# Mutating a minibinder against a histidine phosphatase family protein

The target was a histidine phosphatase family protein from a Bacillota bacterium.

Target sequence: MLGELWKKGNLALKESLRVFLVRHGETPWNARGLYQGHSNIPLNNMGRQQARVAAQKMMAEGISHIYTSDLRRARETAAIIQEQVGCKRVTTLENLRELNFGAWEGLTFGAIQEKYPQLAQCLLTRPEKVIPPGGEDVSTLSDRIKKSWNDIILHNSTGTIAVVTHAGPIRILLGHWLNRGSGAFWNISLPHGGIIYVSFPTGGGYPKTLIINV

Starting binder sequence: MSEEIEEELKREAREEAEEILRRFGLDPKITNMQIGPHPNPDDPSTTTYTVRIDFDDPDLVIIFTFEVPN

This is the structural model for those sequences.
């Protein structure tokens, strides 16, 4: 009786929104270990291939709308996905950008560690507390990512969509969807071109299913 | 009582994961399953259970949530 009631409740919840969350493909700065943030670096050849592999995984899923960060690496990834899945609608959202790393953009972690040793130590232990000089804090990133997500679900109560963005935004969304801080997901592997699938019951809310690295 | 609920939820999660893996053309082996309740502040009449499934592919994780009436 109890098992039938909860099973019926979960099975009776209609899966209304399916989301394919995609990390952009590799760039030359990723290959060199450089922080990128708002620096507008294009994909390299490996990044284009990673985007093609991601598109192949989603080809049969009926994606009707692609949302993307306006940064070039994300837009190029989204364009490759759009071409292969045959999606006619792409929306660019500035609020899906990576964290603004300010003065750290173009630096390796080693160079940051030399110039900003206390902040670099903080980045290793409490990354959510670090504010790069001239950049943005994680709470600002979190607020704008949540606003972007709210805009997306206002226009997508049902169906299947893709969201192409960056590692920081993905971790924010995971924390938001699972009602946890983004720090709980810092140790999850997020390869370039990697896909997270998530489904929501009608009207959004707490996700029903989440698959990390489909 | 909560042990019965959690074991039933694990069984359901395994069935759902197998169906989803077939849909995505994946065939990894399950290596671990963890379940835990979370209070649902948006709906205090239910408890949300999260089931995490890990596989022999260390990058793959499947997470299900179940809302169970209190």
């Amino acid at each position: 009786m109890l098992g039938e009631l909860w099973k019926k409740g979960n099975l009776a919840l209609k899966e209304s929104l399916r989301v394919f969350l995609v990390r952009h493909g590799e760039t030359p700065w990723n290959a060199r270990g450089l922080y990128q943030g708002h620096s507008n670096i294009p994909l390299n050849n490996m990044g284009r291939q990673q985007a093609r592999v991601a598109a192949q995984k989603m080809m049969a899923e009926g994606i009707s709308h692609i949302y993307t960060s306006d940064l070039r690496r994300a837009r190029e990834t989204a364009a490759i996905i759009q071409e292969q899945v045959g999606c006619k609608r792409v929306t660019t959202l500035e609020n899906l950008r990576e964290l603004n790393f300010g003065a750290w953009e173009g630096l390796t972690f080693g160079a940051i560690q030399e110039k900003y040793p206390q902040l670099a130590q903080c980045l290793l232990t409490r990354p959510e507390k670090v504010i790069p000089p001239g950049g943005e804090d994680v709470s600002t990133l979190s607020d704008r990512i949540k606003k972007s997500w709210n805009d997306i679900i206002l226009h997508n109560s049902t169906g299947t969509i893709a969201v192409v963005t960056h590692a920081g935004p993905i971790r924010i969304l995971l924390g938001h969807w699972l009602n946890r801080g983004s720090g709980a997901f810092w140790n999850i592997s997020l390869p370039h071109g990697g896909i997270i699938y998530v489904s929501f019951p009608t009207g959004g809310g707490y996700p029903k299913t989440l698959i990390i690295n489909v | 009582m909560s042990e019965e609920i959690e074991e039933e939820l694990k069984r359901e999660a395994r069935e759902e994961a197998e169906e989803i893996l077939r849909r995505f053309g994946l065939d990894p082996k399950i290596t671990n399953m963890q379940i835990g309740p979370h209070p649902n502040p948006d709906d205090p009449s239910t408890t949300t259970y999260t089931v995490r499934i890990d596989f022999d592919d260390p990058d793959l994780v499947i997470i299900f949530t179940f809302e169970v009436p209190n």

All structures and binding outcomes described here were predicted by computation, not measured.

## 1. I20T, I62V and T65S

In the starting binder, I20 (helix 1) and I62 (strand 3) rested against target I211. T65, also in strand 3, touched target Y206 and hydrogen-bonded to the backbones of P207 and K208. Computed against this first parent, the variant with all three side chains shortened was flat for binding and was not kept.

T20 and V62 still reached target I211, while S65 only grazed the target. New contacts elsewhere, including binder I63 with target L178, may have offset that loss.

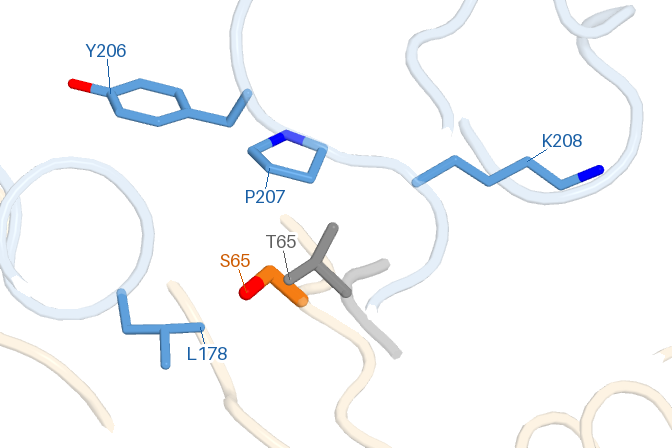
T65S near target L178, Y206, P207 and K208, with the old side chain gray, the new one orange and target residues blue. Dashes in these pictures mark polar contacts in a single prediction; only those that persist from model to model count as bonds in the text.

## 2. I5L and I20L

Both mutations lay in helix 1, where I5 brushed target L2 and I20 leaned on target I211. The bottom line was improved predicted binding, and this variant became the parent.

L5 skimmed target W6 and L20 stayed on I211, so the contacts did not explain the gain. Leucine generally suits a helix better than isoleucine does, which might have helped at either position.

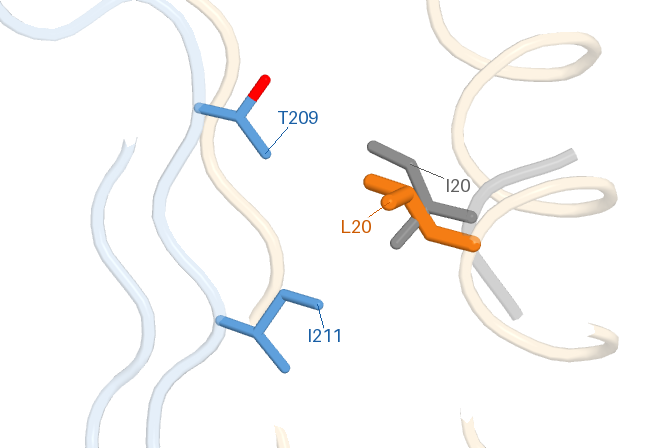
I20L beside target T209 and I211.

## 3. T48L

Binder T48, in strand 2, had touched target Y206 in the starting design. The T48L variant was predicted to bind about as tightly as the parent and was set aside.

L48 lay against target Y206, while binder E8 lost contact with target W6. A larger hydrophobic side chain here apparently offered little net benefit.

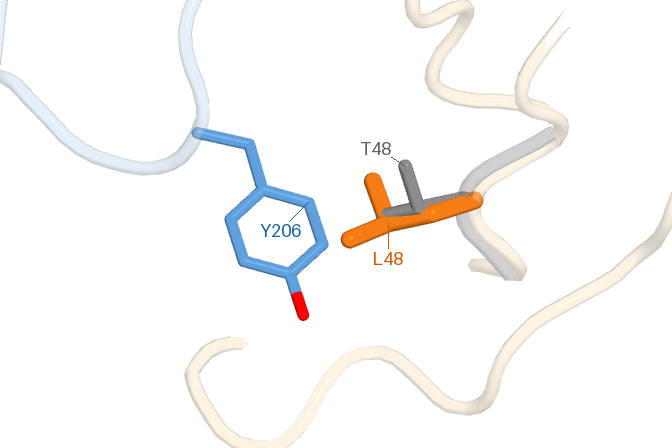
T48L beside target Y206.

## 4. L60H and V61Y

Binder loop residue L60 made only glancing contact with target I211, I212 and N213. Its strand 3 neighbor V61 sat against target I212, and their backbones were hydrogen-bonded. Relative to the parent, modelled binding deteriorated sharply, and both mutations were dropped.

H60 hydrogen-bonded to the backbone of target N213. Y61 kept the links to target I212 and also reached L210, but binder I63 lost its packing against that residue. The bulky tyrosine may have displaced it, although the histidine could share the blame.

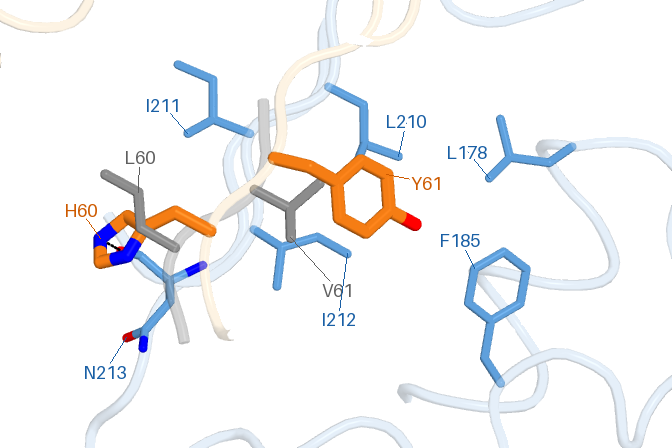
V61Y and L60H near target L210, I211, I212 and N213.

## 5. T65I

In the parent's strand 3, T65 hydrogen-bonded to the backbone of target P207 and paired backbone to backbone with K208. Isoleucine retains threonine's branched shape but lacks its hydroxyl. Computed against the parent, T65I was positive for binding and was carried forward.

I65 gave up the bond to target P207, kept the K208 pairing and nestled against both residues. Binder E12 also gained contact with target K7. Nonpolar packing seemed to be worth more here than the hydroxyl's hydrogen bond.

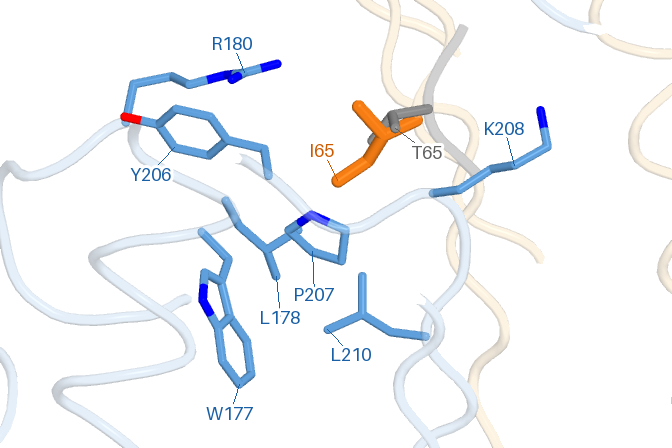
T65I among target L178, Y206, P207, K208 and L210.

## 6. F24H and N40D

F24, in binder helix 1, sat in a hydrophobic patch formed by target F20, Y197, I211 and V214. Binder loop residue N40 scarcely reached target R180. The bottom line on this pair was far poorer predicted binding, so the parent stayed.

H24 found no stable contact, the binder shifted, and its L20 left target I211. D40 remained as marginal as N40. Putting a smaller, polar ring on that patch was the likelier cause, though the mutations were not tested separately.

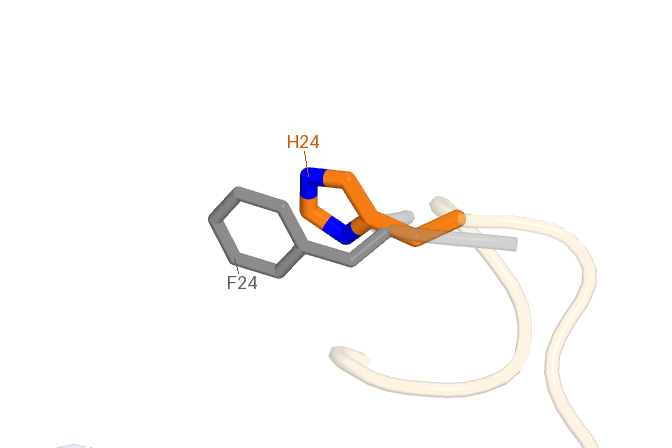
F24H, with the old binder laid onto the new pose and no target residue close enough to draw.

## 7. L20F, R52A and I63Y

Binder L20 touched target I211, R52 in strand 2 lay against target W186, and I63 in strand 3 met target L178 and L210. The triple variant was predicted to bind less tightly than the parent and was discarded.

F20 added target Y197 and Y63 added target I212, but A52 made no lasting contact, and binder F24 lost target Y197 and I211. The new ring at position 20 may have competed with F24 for the same surface, though either other mutation could also have hurt.

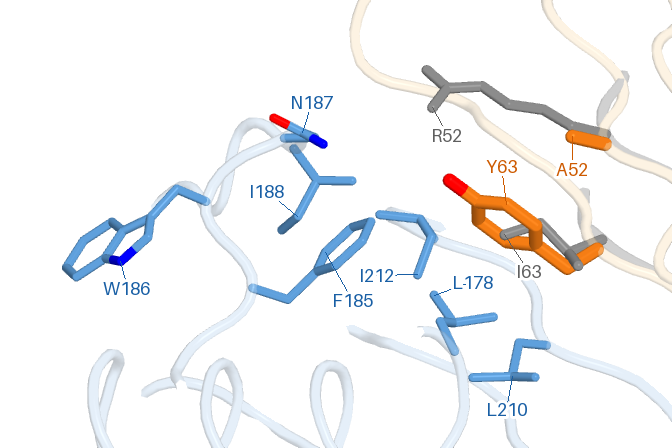
I63Y and R52A near target L178, W186, L210 and I212.

## 8. D59I, V61I and F64I

Binder loop residue D59 touched target N213 and made a backbone hydrogen bond to it. Along strand 3, V61 paired with target I212 and F64 rested on target T209. With isoleucine at all three positions, predicted binding improved relative to the parent, and the variant took its place.

Those contacts survived, while I59 added target S189 and I61 added target I188. Binder L20 also reached target T209. Broader packing against the target loop holding I188 and S189 plausibly helped, but no single mutation could be credited.

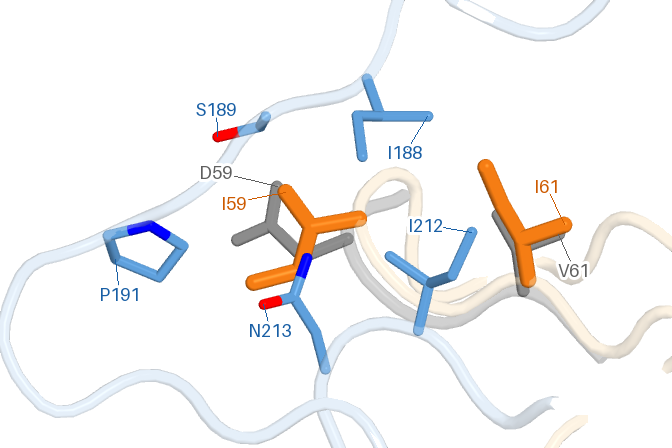
D59I and V61I near target I188, S189, I212 and N213.

## 9. L20I, I61L and I63K

In the new parent, L20 contacted target T209 and I211, I61 contacted target I188 and I212, and I63 contacted target L178 and L210. Computed against that parent, the three mutations were strongly negative for binding and were not kept.

I20 held both partners and the backbone pairing persisted, but L61 lost target I188 and K63 lost target L178. Thinner packing and a charge among the target's leucines probably contributed. Binder E16 also came near the like-charged target E15.

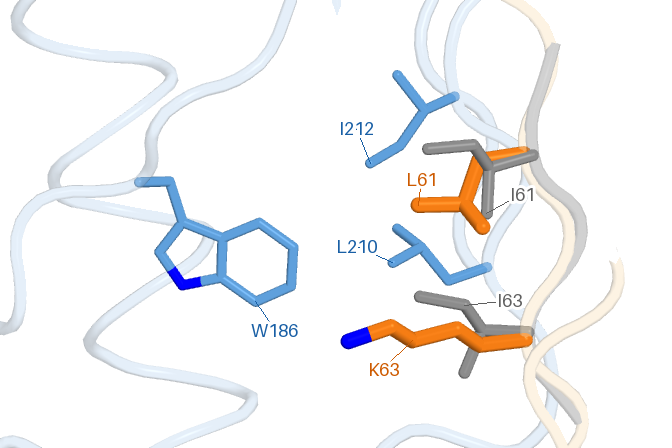
I63K and I61L near target W186, L210 and I212, with the old binder laid onto the new pose.

## 10. R23E, P39Q and T50Y

R23, in binder helix 1, hydrogen-bonded to target Y197 but sat near the similarly positive target R18. Binder loop residue P39 grazed target R180, and T50 in strand 2 had no consistent partner. The bottom line was essentially unaffected predicted binding, and the parent remained.

E23 formed a salt bridge with target R18, but lost the Y197 bond and approached the negative target E61, perhaps trading one repulsion for another. Q39 hydrogen-bonded to the target backbone at R180, and Y50 did so at W177 while touching L178 and W186. These extra contacts brought no evident net gain.

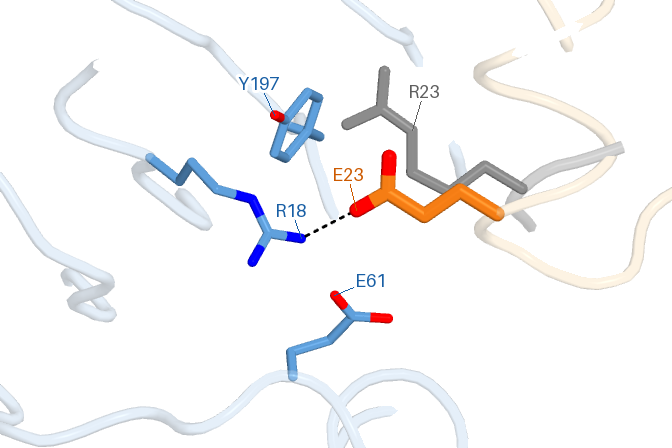
R23E among target R18, E61 and Y197.

## 11. F24T

The ring of binder F24 touched target F20, E61, Y197, I211 and V214. The F24T variant was predicted to bind less tightly than the parent and was rejected.

T24 had no persistent contact and the binder shifted, bringing its T48 and E67 into polar contacts with target R180. This mutation came alone, so it directly supported the idea that the large ring anchored the helix.

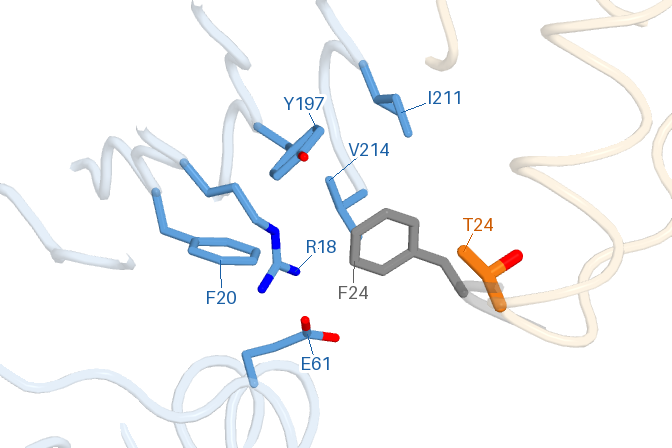
F24T with target F20, E61, Y197, I211 and V214.

## 12. L21I

Binder L21, in helix 1, had no regular contact with the target. With L21I, modelled binding persisted about unchanged relative to the parent, and the mutation was not adopted.

I21 did not engage the target either, which probably explained why the swap mattered so little.

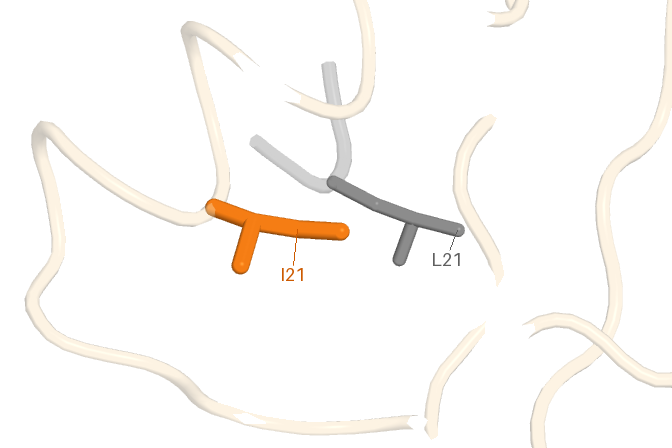
L21I, with no target residue near enough to draw.

## 13. E19V and F24M

In binder helix 1, E19 had no stable target partner, whereas F24 covered the patch around target F20, Y197 and I211. Computed against the parent, this pair of mutations was negative for binding and was dropped.

V19 stayed out of contact, and M24 retained only target I211. Methionine is hydrophobic, but its flexible chain seemed unable to replace a broad, flat ring. An effect of valine on the helix could not be excluded.

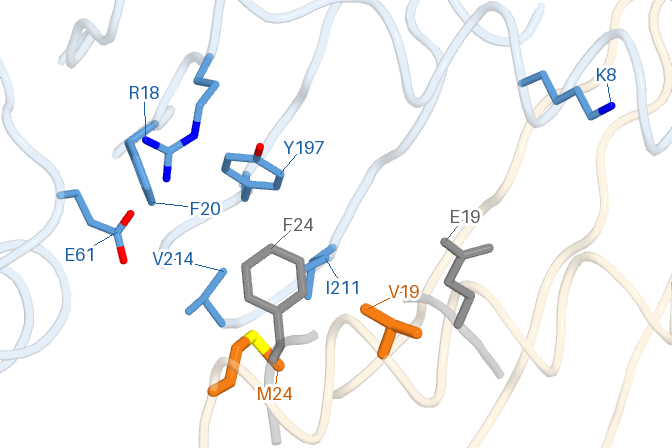
F24M and E19V with target residues including F20, Y197, I211 and V214.

## 14. V68I

Binder V68 lay far along strand 3, without a lasting target contact. The bottom line on V68I was no appreciable change in predicted binding, and the parent was retained.

I68 likewise found no firm partner, so its extra carbon probably had little to pack against. Elsewhere, binder P39 gained a backbone hydrogen bond to target R180.

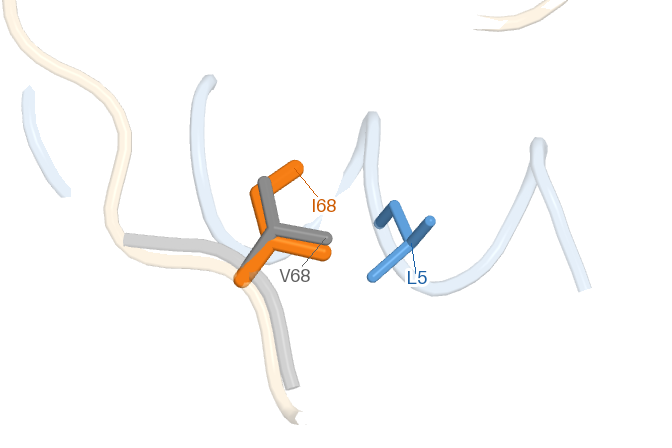
V68I near target L5, with the old binder laid onto the new pose.

## 15. I64F

Binder I64 rested on target T209, and this mutation restored the starting phenylalanine. The variant was expected to bind about as tightly as the parent, so I64 stayed.

F64 also touched target T209, although binder L20 no longer did. This tolerance suggested that the gain in variant 8 had come mainly from D59I, V61I or both.

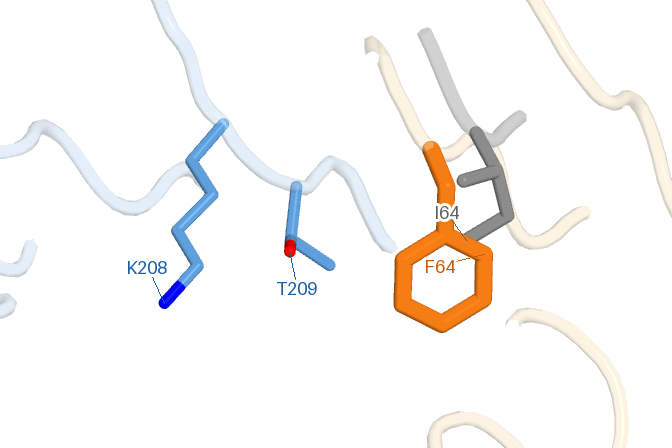
I64F beside target K208 and T209.

## 16. T48L

T48L was tried again, now in a parent whose T48 made no sustained target contact. Relative to that parent, predicted binding remained about the same, and the mutation was left out.

L48 again reached target Y206, while binder I63 lost target L178. As in variant 3, a contact gained here may have been cancelled by one lost elsewhere.

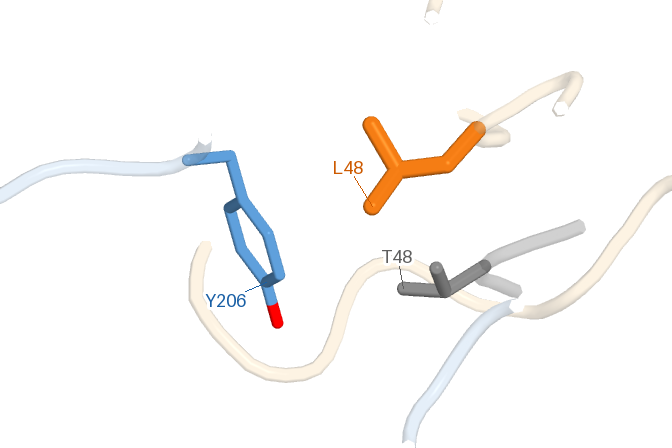
T48L next to target Y206.

## What the target wants from a binder

The best design was variant 8, which carried I5L, I20L, D59I, V61I, F64I and T65I. It was predicted to bind far better than the starting design, with a confidently modelled interface.

Final binder sequence: MSEELEEELKREAREEAEELLRRFGLDPKITNMQIGPHPNPDDPSTTTYTVRIDFDDPILIIIIIFEVPN

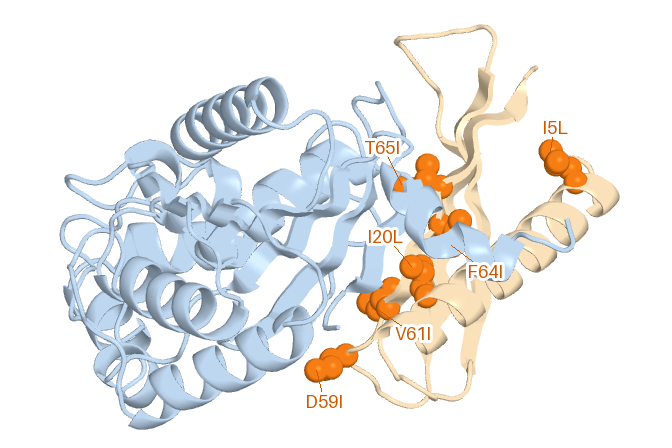
The whole final complex, with the target pale blue, the binder pale orange and side chains that differ from the start as orange spheres.

The predictions favored a binder strand whose positions 61, 63 and 65 paired backbone to backbone with target I212, L210 and K208. Isoleucine suited all three, probably because it is both hydrophobic and well suited to strands. The best design also placed binder I59 against target S189 and N213, and binder I62 against target I211. Position 64 accepted isoleucine or phenylalanine.

On the binder helix, the predictions favored phenylalanine at 24, covering target F20, Y197, I211 and V214, with leucine at 20 alongside it. Every variant replacing that phenylalanine, whether with histidine, threonine or methionine, fared worse.

The predictions also argued against tyrosine or leucine at binder position 61 and tyrosine or lysine at 63, although these appeared only with other mutations. Extra contacts from binder positions 39, 48 and 50 brought no net predicted benefit, so the priority was to preserve the paired hydrophobic strand and the aromatic anchor beside it.